Editing an antibody Fv against a DUF2251 domain-containing protein

The starting design was an antibody Fv modelled across an acidic stretch of strands and loops on a DUF2251 domain-containing protein from Bacteroidota. Its heavy chain (HC) engaged mainly through CDR-H2 and CDR-H3, and its light chain (LC) through all three CDRs. Every structure and every effect on binding here was computed, not measured.

Target: MKMYIYEEEIFYPGKDIFIDSTADNENAVVFEDNEETGYFYAVERSDGLEILDALHIYNVKNIVDKDKPSTLKILWSEDESIALLSINDYYHAHFDFKSKAGYCRTGFPENGSWAKVKERELTDDLLESISKK

Starting design: VH: EVQLVESGGGLVKPGGSLKLSCAASGFDFDLYGMSWVRQTPEKRLEWVAMIRHKGKTKYYPDSVKGRFTISRDNAKNTLYLQMSSLRSEDTAMYYCARHHGSRGLDYWGQGTLVTVSS VL: DIQMTQSPASQSASLGESVTITCLASQTVLKYLAWYQQKPGKSPQLLIYAISQLADGVPSRFSGSGSGTKFSFKISSLQAEDFVSYYCQQFLFFPWTFGGGTKLEIK

The two are predicted to dock like this:
């Protein structure tokens, strides 16, 4: 499965940032660093914004070298059913809008109302299976 | 160097039709949503249409819905606005603008003037 | 529809002073708020997005703040080129709406 970069941003962990990526079919994600925590959200954008699922990416207090810039990318599959979050070319999170599933490296938080899966850890094996679809 | 160049504006009578074009260069056009925004003689800005990057999803305010159609040709890097049933209140400078995620309208063309007058 | 009430409609100031322009949204717009500058005879240019983020190449004398329904745009140490028009915009809800604009004039 080929992935396309829709968003590419330079940012500093711990500085407030809010990045929306809304696909043509209106599947949408948001990356937010609220100065304490980095989150990746699946959202509903047809009438305002509703958070469907929230994935924990990092705690700012645990980040080393916060003064160095990081590169954020949001990638979508061609059919816009899958979104990936990359920070410094490392995949941190993934949403599958067809299966309503979200995965992140921390595996937190435990299942939300939208997410149909209990095991939320993003593994390299899961990423490999997505690329082969 | 992002460039957006509008064309197709002019003088038209009420009830008439006009098609605007916007030629885009300097970026990957098919990765960005596009909008038309007009500026009235009173200098008010009014958003008039949006189209997402694949051209399937479109939005309009009630003031133009049913009369204006936004479209795009990604192979030609061109955005269009088909206007029909034009009214005097549609007189404005029409800008095309690129939309980029949470950034709003990050690049604008120089505009094309539409005057609707009997 | 979301109304964006921008004030003042015009403001006079001297070089080197600071000015603040306000937008009130009729309901919360979250981070989907931008500020534009428009020079006479030119199209608008994005200055600030997501309430407080400076667009590329925008001088640091420009800043944005606010939350919920009340947003502020500030220019510190006014330069001659800053005496132009400014607009806020929300883009959370369709239809996207602009404030009425503020014309900044040199005293």
């Amino acid at each position: 499965m080929k992935m396309y970069i829709y968003e590419e941003e330079i940012f500093y962990p711990g500085k407030d940032i809010f990045i929306d990526s809304t696909a043509d079919n209106e599947n949408a994600v948001v990356f937010e660093d609220n100065e304490e925590t980095g989150y990746f959200y699946a959202v509903e954008r047809s009438d305002g914004l509703e958070i469907l699922d929230a994935l924990h990416i990092y705690n700012v207090k645990n980040i080393v070298d916060k003064d160095k810039p990081s590169t954020l990318k949001i990638l979508w599959s061609e059919d816009e059913s899958i979104a990936l979050l990359s920070i410094n070319d490392y995949y941190h999170a993934h949403f599958d809008f067809k299966s309503k599933a979200g995965y992140c490296r921390t595996g937190f938080p435990e299942n939300g109302s939208w997410a149909k899966v209990k095991e939320r850890e993003l593994t390299d094996d899961l990423l490999e299976s997505i690329s082969k679809k | 160097e992002v460039q957006l160049v509008e064309s197709g504006g002019g003088l038209v009578k009420p009830g008439g039709s006009l098609k605007l074009s916007c030629a885009a260069s300097g970026f990957d056009f098919d990765l960005y949503g596009m909008s038309w925004v007009r500026q009235t003689p009173e200098k008010r800005l009014e958003w008039v249409a949006m189209i997402r990057h694949k051209g399937k999803t479109k939005y309009y305010p009630d003031s133009v819905k049913g009369r204006f159609t936004i479209s795009r040709d990604n192979a030609k890097n061109t955005l269009y606005l088909q206007m029909s049933s034009l009214r005097s209140e549609d007189t404005a400078m029409y800008y095309c603008a690129r939309h980029h995620g949470s950034r709003g309208l990050d690049y604008w063309g120089q505009g094309t003037l539409v005057t609707v007058s009997s | 529809d979301i109304q964006m009430t921008q004030s003042p409609a015009s403001q006079s100031a001297s070089l080197g002073e600071s000015v603040t322009i306000t937008c009130l949204a009729s309901q919360t717009v979250l981070k989907y708020l931008a500020w534009y500058q428009q020079k006479p005879g030119k199209s608008p240019q994005l200055l600030i997005y997501a309430i407080s983020q400076l667009a590329d190449g925008v001088p640091s004398r420009f800043s944005g703040s606010g939350s919920g329904t009340k947003f502020s745009f500030k220019i510190s140490s006014l330069q001659a080129e800053d005496f132009v028009s400014y607009y806020c915009q929300q883009f959370l809800f369709f239809p996207w709406t602009f404030g009425g604009g503020t014309k900044l004039e040199i005293k």

Numbering is sequential along each chain. HC Arg52 formed a salt bridge with target Glu26, its CDR-H2 neighbours gathered around target Asp24 and Glu80, and CDR-H3 reached target Glu7 and Glu9. LC Tyr32 lay against target Phe18, Asp20, Arg45 and Leu49. Each variant was made from the best design so far, called the parent sequence.

HC His53Arg/LC Lys31Asp was predicted to bind far worse than the starting design. HC His53 had hydrogen-bonded to target Tyr6 and Glu80, while LC Lys31 had paired with target Asp16 and rested on Phe18. The variant could not be placed reliably, so its contacts are unknown, but an aspartate facing target Asp16 would plausibly be repelled.

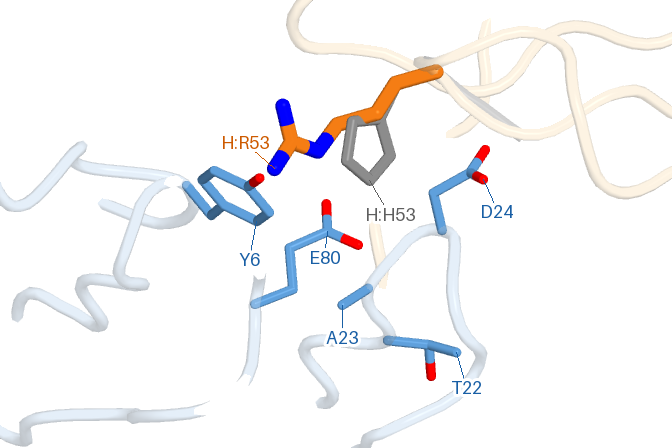
HC His53Arg overlaid on the parent pose, with the old side chain gray, the new one orange, and target Tyr6, Asp24, Glu80 and their neighbours blue. These views use one predicted model apiece and draw its polar contacts as dashes; the discussion ignores those that don't recur across predictions.

HC His53Asn/LC Phe93Tyr looked like an improvement in the predictions. The smaller asparagine kept the hydrogen bond to target Glu80 and added one to the Asp24 backbone, while LC Tyr93 lay on target Asp47 and Gly48 as phenylalanine had. The new bond may have helped, but neither edit was tested alone. Both were carried forward.

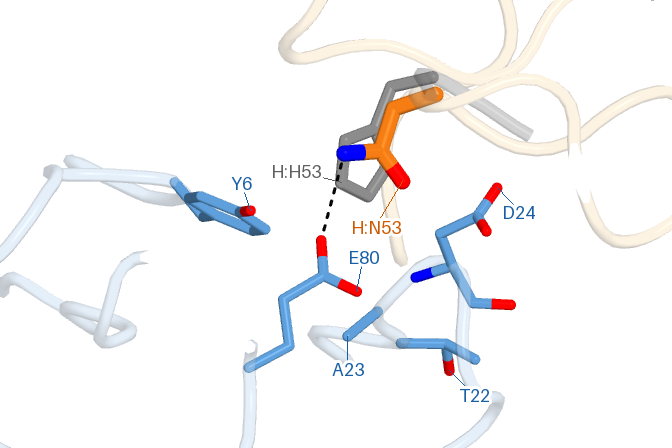
HC His53Asn beside target Tyr6, Asp24 and Glu80.

HC Lys56Asp/LC Leu54Arg greatly impaired predicted binding. HC Lys56 had hydrogen-bonded to target Asp24 through its backbone, and the replacement put a negative charge beside that same acid. LC position 54 made no lasting contact before or after, so repulsion seems the likelier explanation.

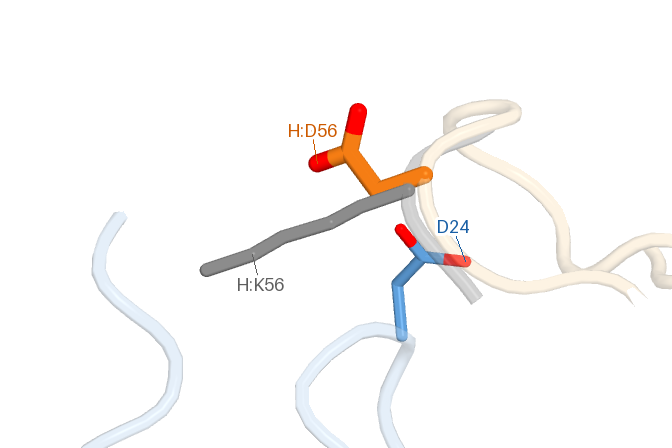
HC Lys56Asp beside target Asp24.

In the modelled complex, HC Lys56Asp/HC His99Val bound far less favorably than the parent sequence. HC Asp56 again sat near target Asp24, and neither residue at HC position 99 steadily touched the target. Two large losses sharing one edit cast suspicion on the aspartate, although its partners could have had indirect effects.

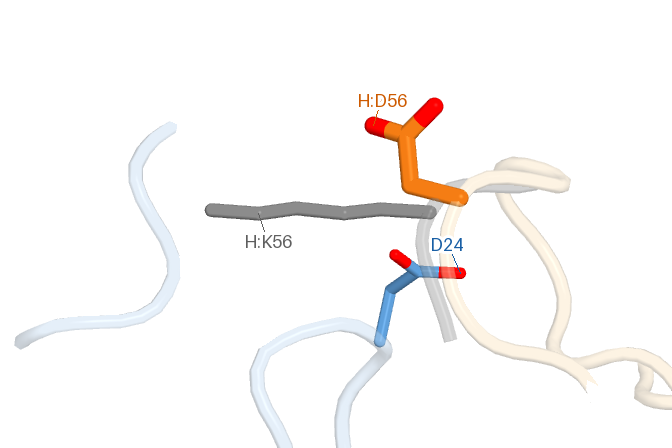
HC Lys56Asp in this variant, shown with target Asp24.

Introducing HC Thr57Asn/HC Gly101Leu sharply decreased predicted affinity. HC Thr57 had hydrogen-bonded to the target Asp24 backbone and leaned on Glu26, and asparagine did neither. HC Leu101 reached target Thr22, but neighbouring HC Ser102 lost its bond to the target Phe18 backbone, suggesting that the added bulk disturbed the loop.

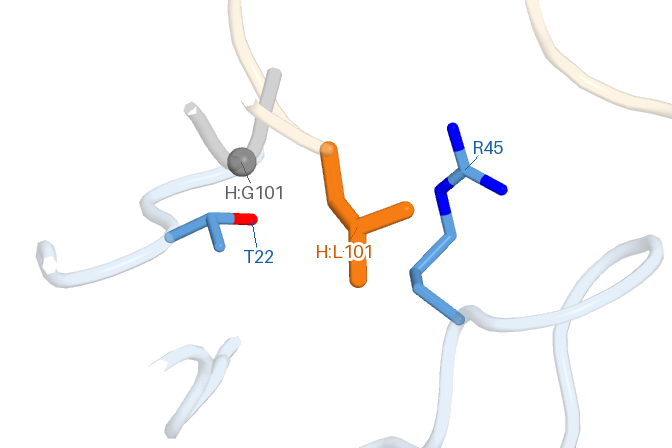
HC Gly101Leu near target Thr22 and Arg45, with the parent overlaid on the variant's pose.

Against the parent sequence, HC Arg52His/LC Tyr32Ala/LC Ala50Ile was computed to be far worse. No dependable pose emerged. Histidine is shorter than arginine and mostly neutral, so it would hardly replace the salt bridge to target Glu26. Alanine could supply neither the broad packing of LC Tyr32 nor its hydrogen bond to target Asp20. LC Ala50 had only grazed target Phe18.

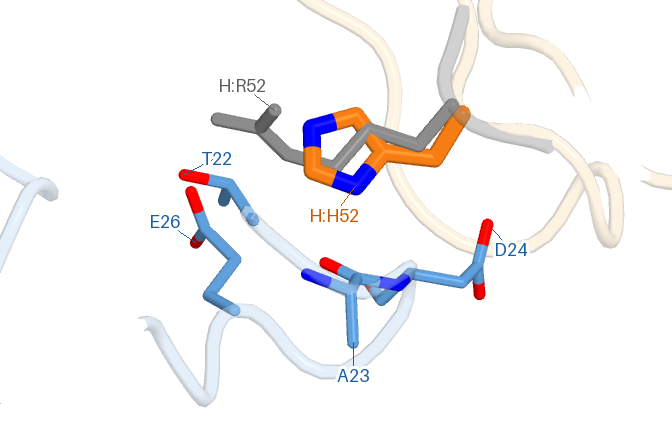
HC Arg52His overlaid on the parent pose near target Thr22, Asp24 and Glu26.

HC Leu31Phe/HC Gly101Asn/LC Tyr32Asp looked like a big step backward in the model. HC Leu31 had rested on target Tyr6, whereas phenylalanine merely brushed Ile5. HC Asn101 gained a hydrogen bond to target Glu7, and LC Asp32 paired with target Arg45. Those gains were probably outweighed: the tyrosine ring was gone, its replacement sat near the like charge of target Asp20, and HC Arg52 lost its salt bridge.

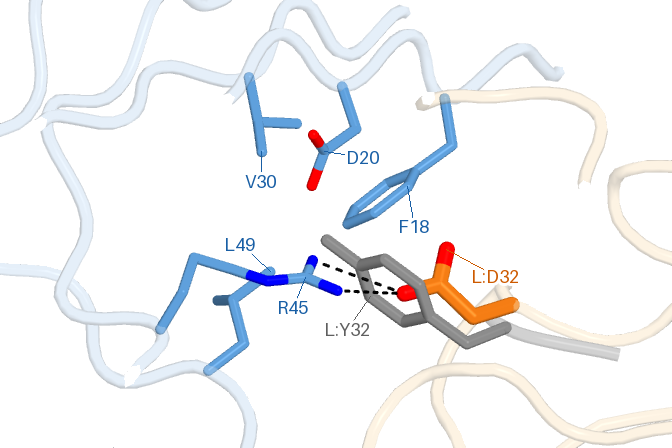
LC Tyr32Asp among target Phe18, Asp20, Arg45 and Leu49.

HC Gly55Tyr/HC Thr57Arg was predicted to impair binding badly. Locally it looked attractive, with tyrosine lying against target Asp24 and Asn25 and arginine pairing with target Glu26. However, the target Asp24 backbone lost its hydrogen bonds from HC Thr57 and Asn53, and HC Leu31 came off target Tyr6. The larger side chains may have unsettled a closely fitted loop.

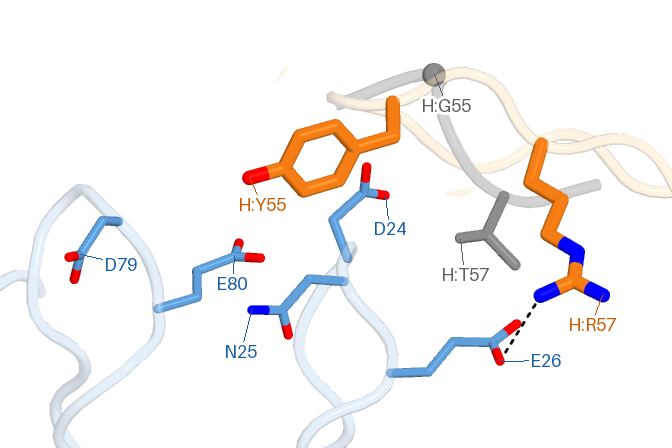
HC Gly55Tyr/HC Thr57Arg with target Asp24, Asn25 and Glu26.

In the computed complex, HC Leu31Asn/HC Gly55Arg/LC Tyr93Phe bound much less favorably than the parent sequence. HC Asn31 gave up the contact with target Tyr6. HC Arg55 kept its backbone bond to target Asp24 and added packing, but HC Asn53 lost its bonds to target Glu80 and the Asp24 backbone. LC Phe93 kept the same contacts as tyrosine, which points tentatively to the HC edits.

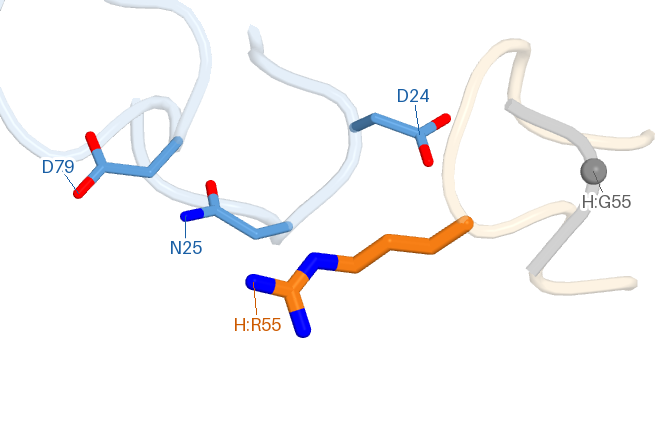
HC Gly55Arg near target Asp24, Asn25 and Asp79, with the parent overlaid on the variant's pose.

Introducing HC Leu31Pro/HC Tyr59Trp/LC Phe91Asn decreased expected affinity. Proline lost the packing on target Tyr6, and tryptophan, lacking tyrosine's hydroxyl, made no hydrogen bond to target Glu26. Either loss could have mattered. LC position 91 still held target Arg45 through its backbone.

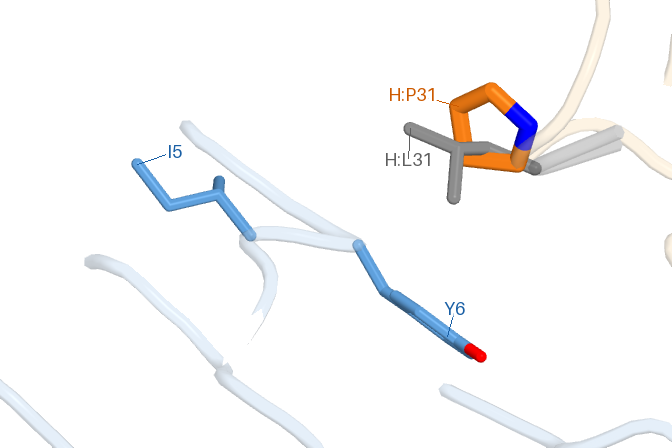
HC Leu31Pro beside target Ile5 and Tyr6.

HC Gly55Asp/HC Arg103Gln/LC Lys31Asp was predicted to be far worse than the parent sequence. Its placement was too uncertain to read contacts from. The edits removed salt-bridge partners of target Glu9 and Asp16 and put acids at positions that had contacted target Asp24 and Asp16, so charge mismatch is a reasonable inference.

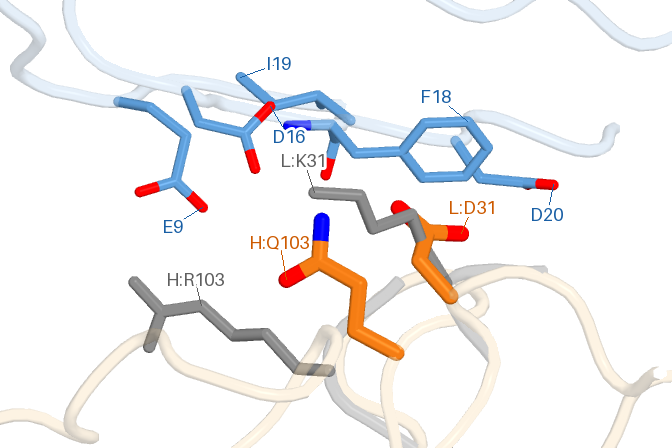
LC Lys31Asp/HC Arg103Gln overlaid on the parent pose near target Glu9, Asp16 and Phe18.

HC Ser102Val/LC Tyr32Glu looked like a step backward computationally. Valine still touched target Phe18 but lost serine's hydrogen bond to its backbone, gaining a main-chain bond to target Asp20. LC Glu32, like the earlier aspartate, paired with target Arg45 while sitting close to Asp20. Target Arg45 also lost its backbone bonds from LC Phe91 and Leu92, so the salt bridge was apparently a poor trade.

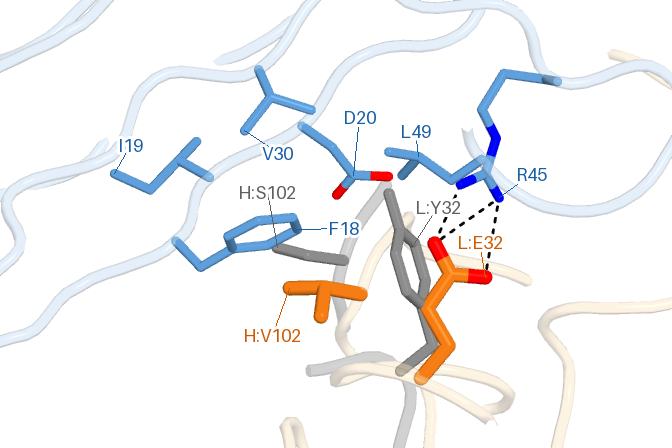
LC Tyr32Glu/HC Ser102Val with target Phe18, Ile19, Asp20 and Arg45.

HC His100Phe/HC Gly101Glu/LC Lys31Leu severely impaired modelled binding. Phenylalanine could not keep histidine's hydrogen bond to target Glu7, and HC Glu101 pressed a negative charge against target Asp20. LC Leu31 touched target Phe18 and Glu32 but could not pair with Asp16. The whole pose shifted, perhaps because all three edits suited the acidic surface less well.

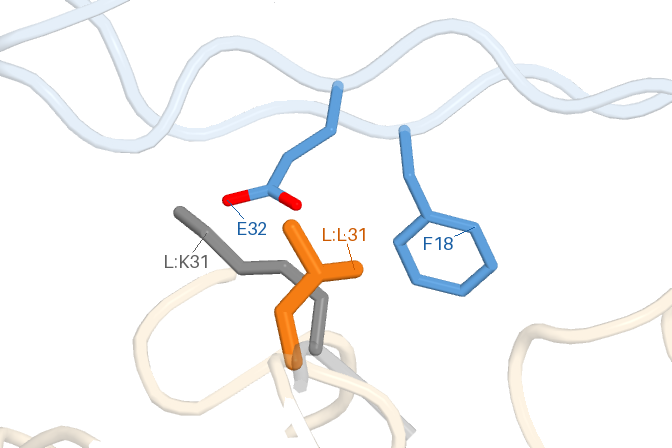
LC Lys31Leu near target Phe18 and Glu32, with the parent overlaid on the variant's pose.

In the modelled complex, HC Asp30Arg/HC His100Arg/LC Trp96Leu bound more favorably than the parent sequence. Where histidine had hydrogen-bonded to target Glu7, the longer, positively charged HC Arg100 formed salt bridges with both Glu7 and Glu9 and bonded to the Glu8 backbone. That is the most visible explanation, though it was not isolated. HC position 30 and LC position 96 had no persistent target contacts before or after. All three edits were carried forward.

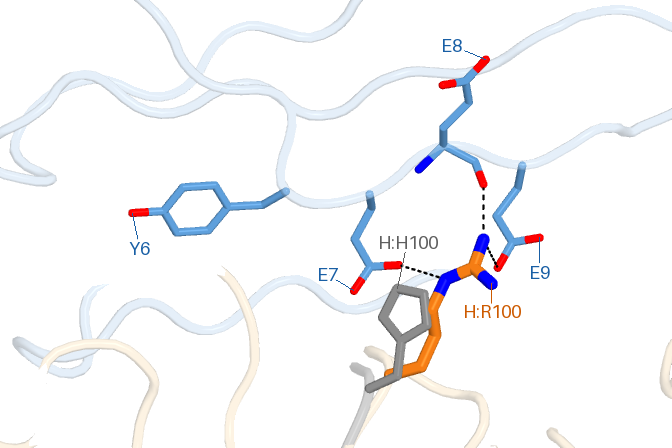
HC His100Arg beside target Tyr6, Glu7, Glu8 and Glu9.

Introducing HC Gly55Arg/HC Tyr59Leu into this new parent sequence decreased predicted affinity. Arginine made only the backbone bond to target Asp24 that glycine already had, while leucine lost the hydrogen bond to target Glu26. As in the earlier variants with a large residue at HC position 55, HC Asn53 let go of the target Asp24 backbone.

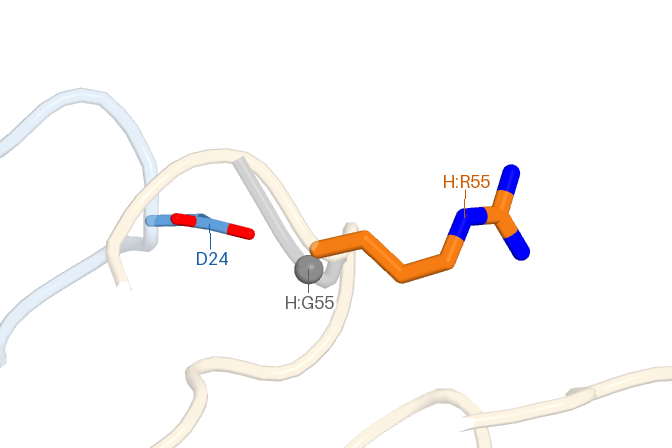
HC Gly55Arg beside target Asp24.

Compared with the parent sequence, HC Asn53Arg/HC Arg100His/LC Tyr93Phe was computed to be worse. HC Arg53 traded hydrogen bonds with target Tyr6, Asp24 and Glu80 for a salt bridge to Glu7 and a bond to the Thr22 backbone. HC His100 scarcely reached target Glu7 and Glu9, HC Arg52 lost its salt bridge, and LC position 93 packed as before. The one new charge pair at HC position 53, even with another between HC Lys54 and target Glu80, apparently did not cover the losses.

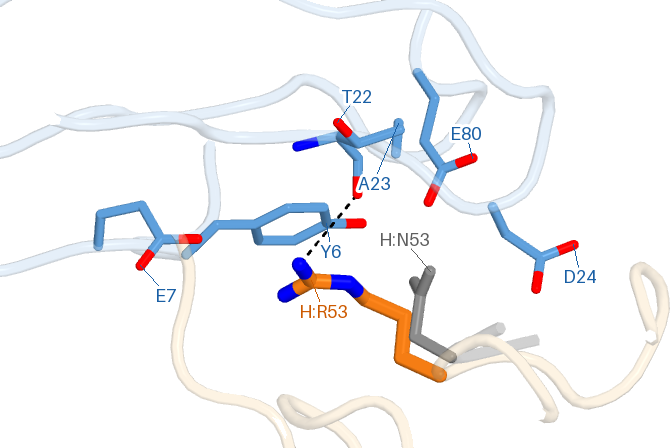
HC Asn53Arg among target Tyr6, Glu7, Thr22, Asp24 and Glu80.

The best design overall carried HC Asp30Arg/HC His53Asn/HC His100Arg/LC Phe93Tyr/LC Trp96Leu. It was predicted to bind better than the start, with a confidently modelled interface.

Final design: VH: EVQLVESGGGLVKPGGSLKLSCAASGFDFRLYGMSWVRQTPEKRLEWVAMIRNKGKTKYYPDSVKGRFTISRDNAKNTLYLQMSSLRSEDTAMYYCARHRGSRGLDYWGQGTLVTVSS VL: DIQMTQSPASQSASLGESVTITCLASQTVLKYLAWYQQKPGKSPQLLIYAISQLADGVPSRFSGSGSGTKFSFKISSLQAEDFVSYYCQQFLYFPLTFGGGTKLEIK

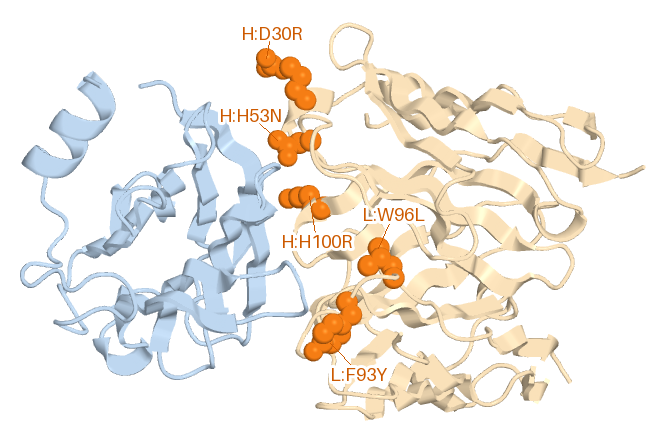
The final complex, with the target pale blue, the binder pale orange, and side chains that differ from the start as orange spheres.

The predictions favor positive side chains placed where they can pair with the target's acids: HC Arg100 and Arg103 at target Glu7 and Glu9, HC Arg52 at target Glu26, and LC Lys31 at target Asp16. Around target Asp24 and Glu26 they favor a compact, hydrogen-bonding CDR-H2, with HC Asn53, Gly55, Thr57 and Tyr59. They also favor aromatic LC Tyr32 on the target's Phe18 and Leu49 patch, small polar HC Ser102 at the target Phe18 backbone, and hydrophobic HC Leu31 on target Tyr6.

They argue against acids at HC positions 55, 56 and 101 or LC positions 31 and 32, and against bulk in place of HC Gly55 or Gly101. Positive charge alone was not enough, since variants with arginine at HC position 53, 55 or 57 all lost ground. Because edits always came in groups, each preference for a single position remains an inference.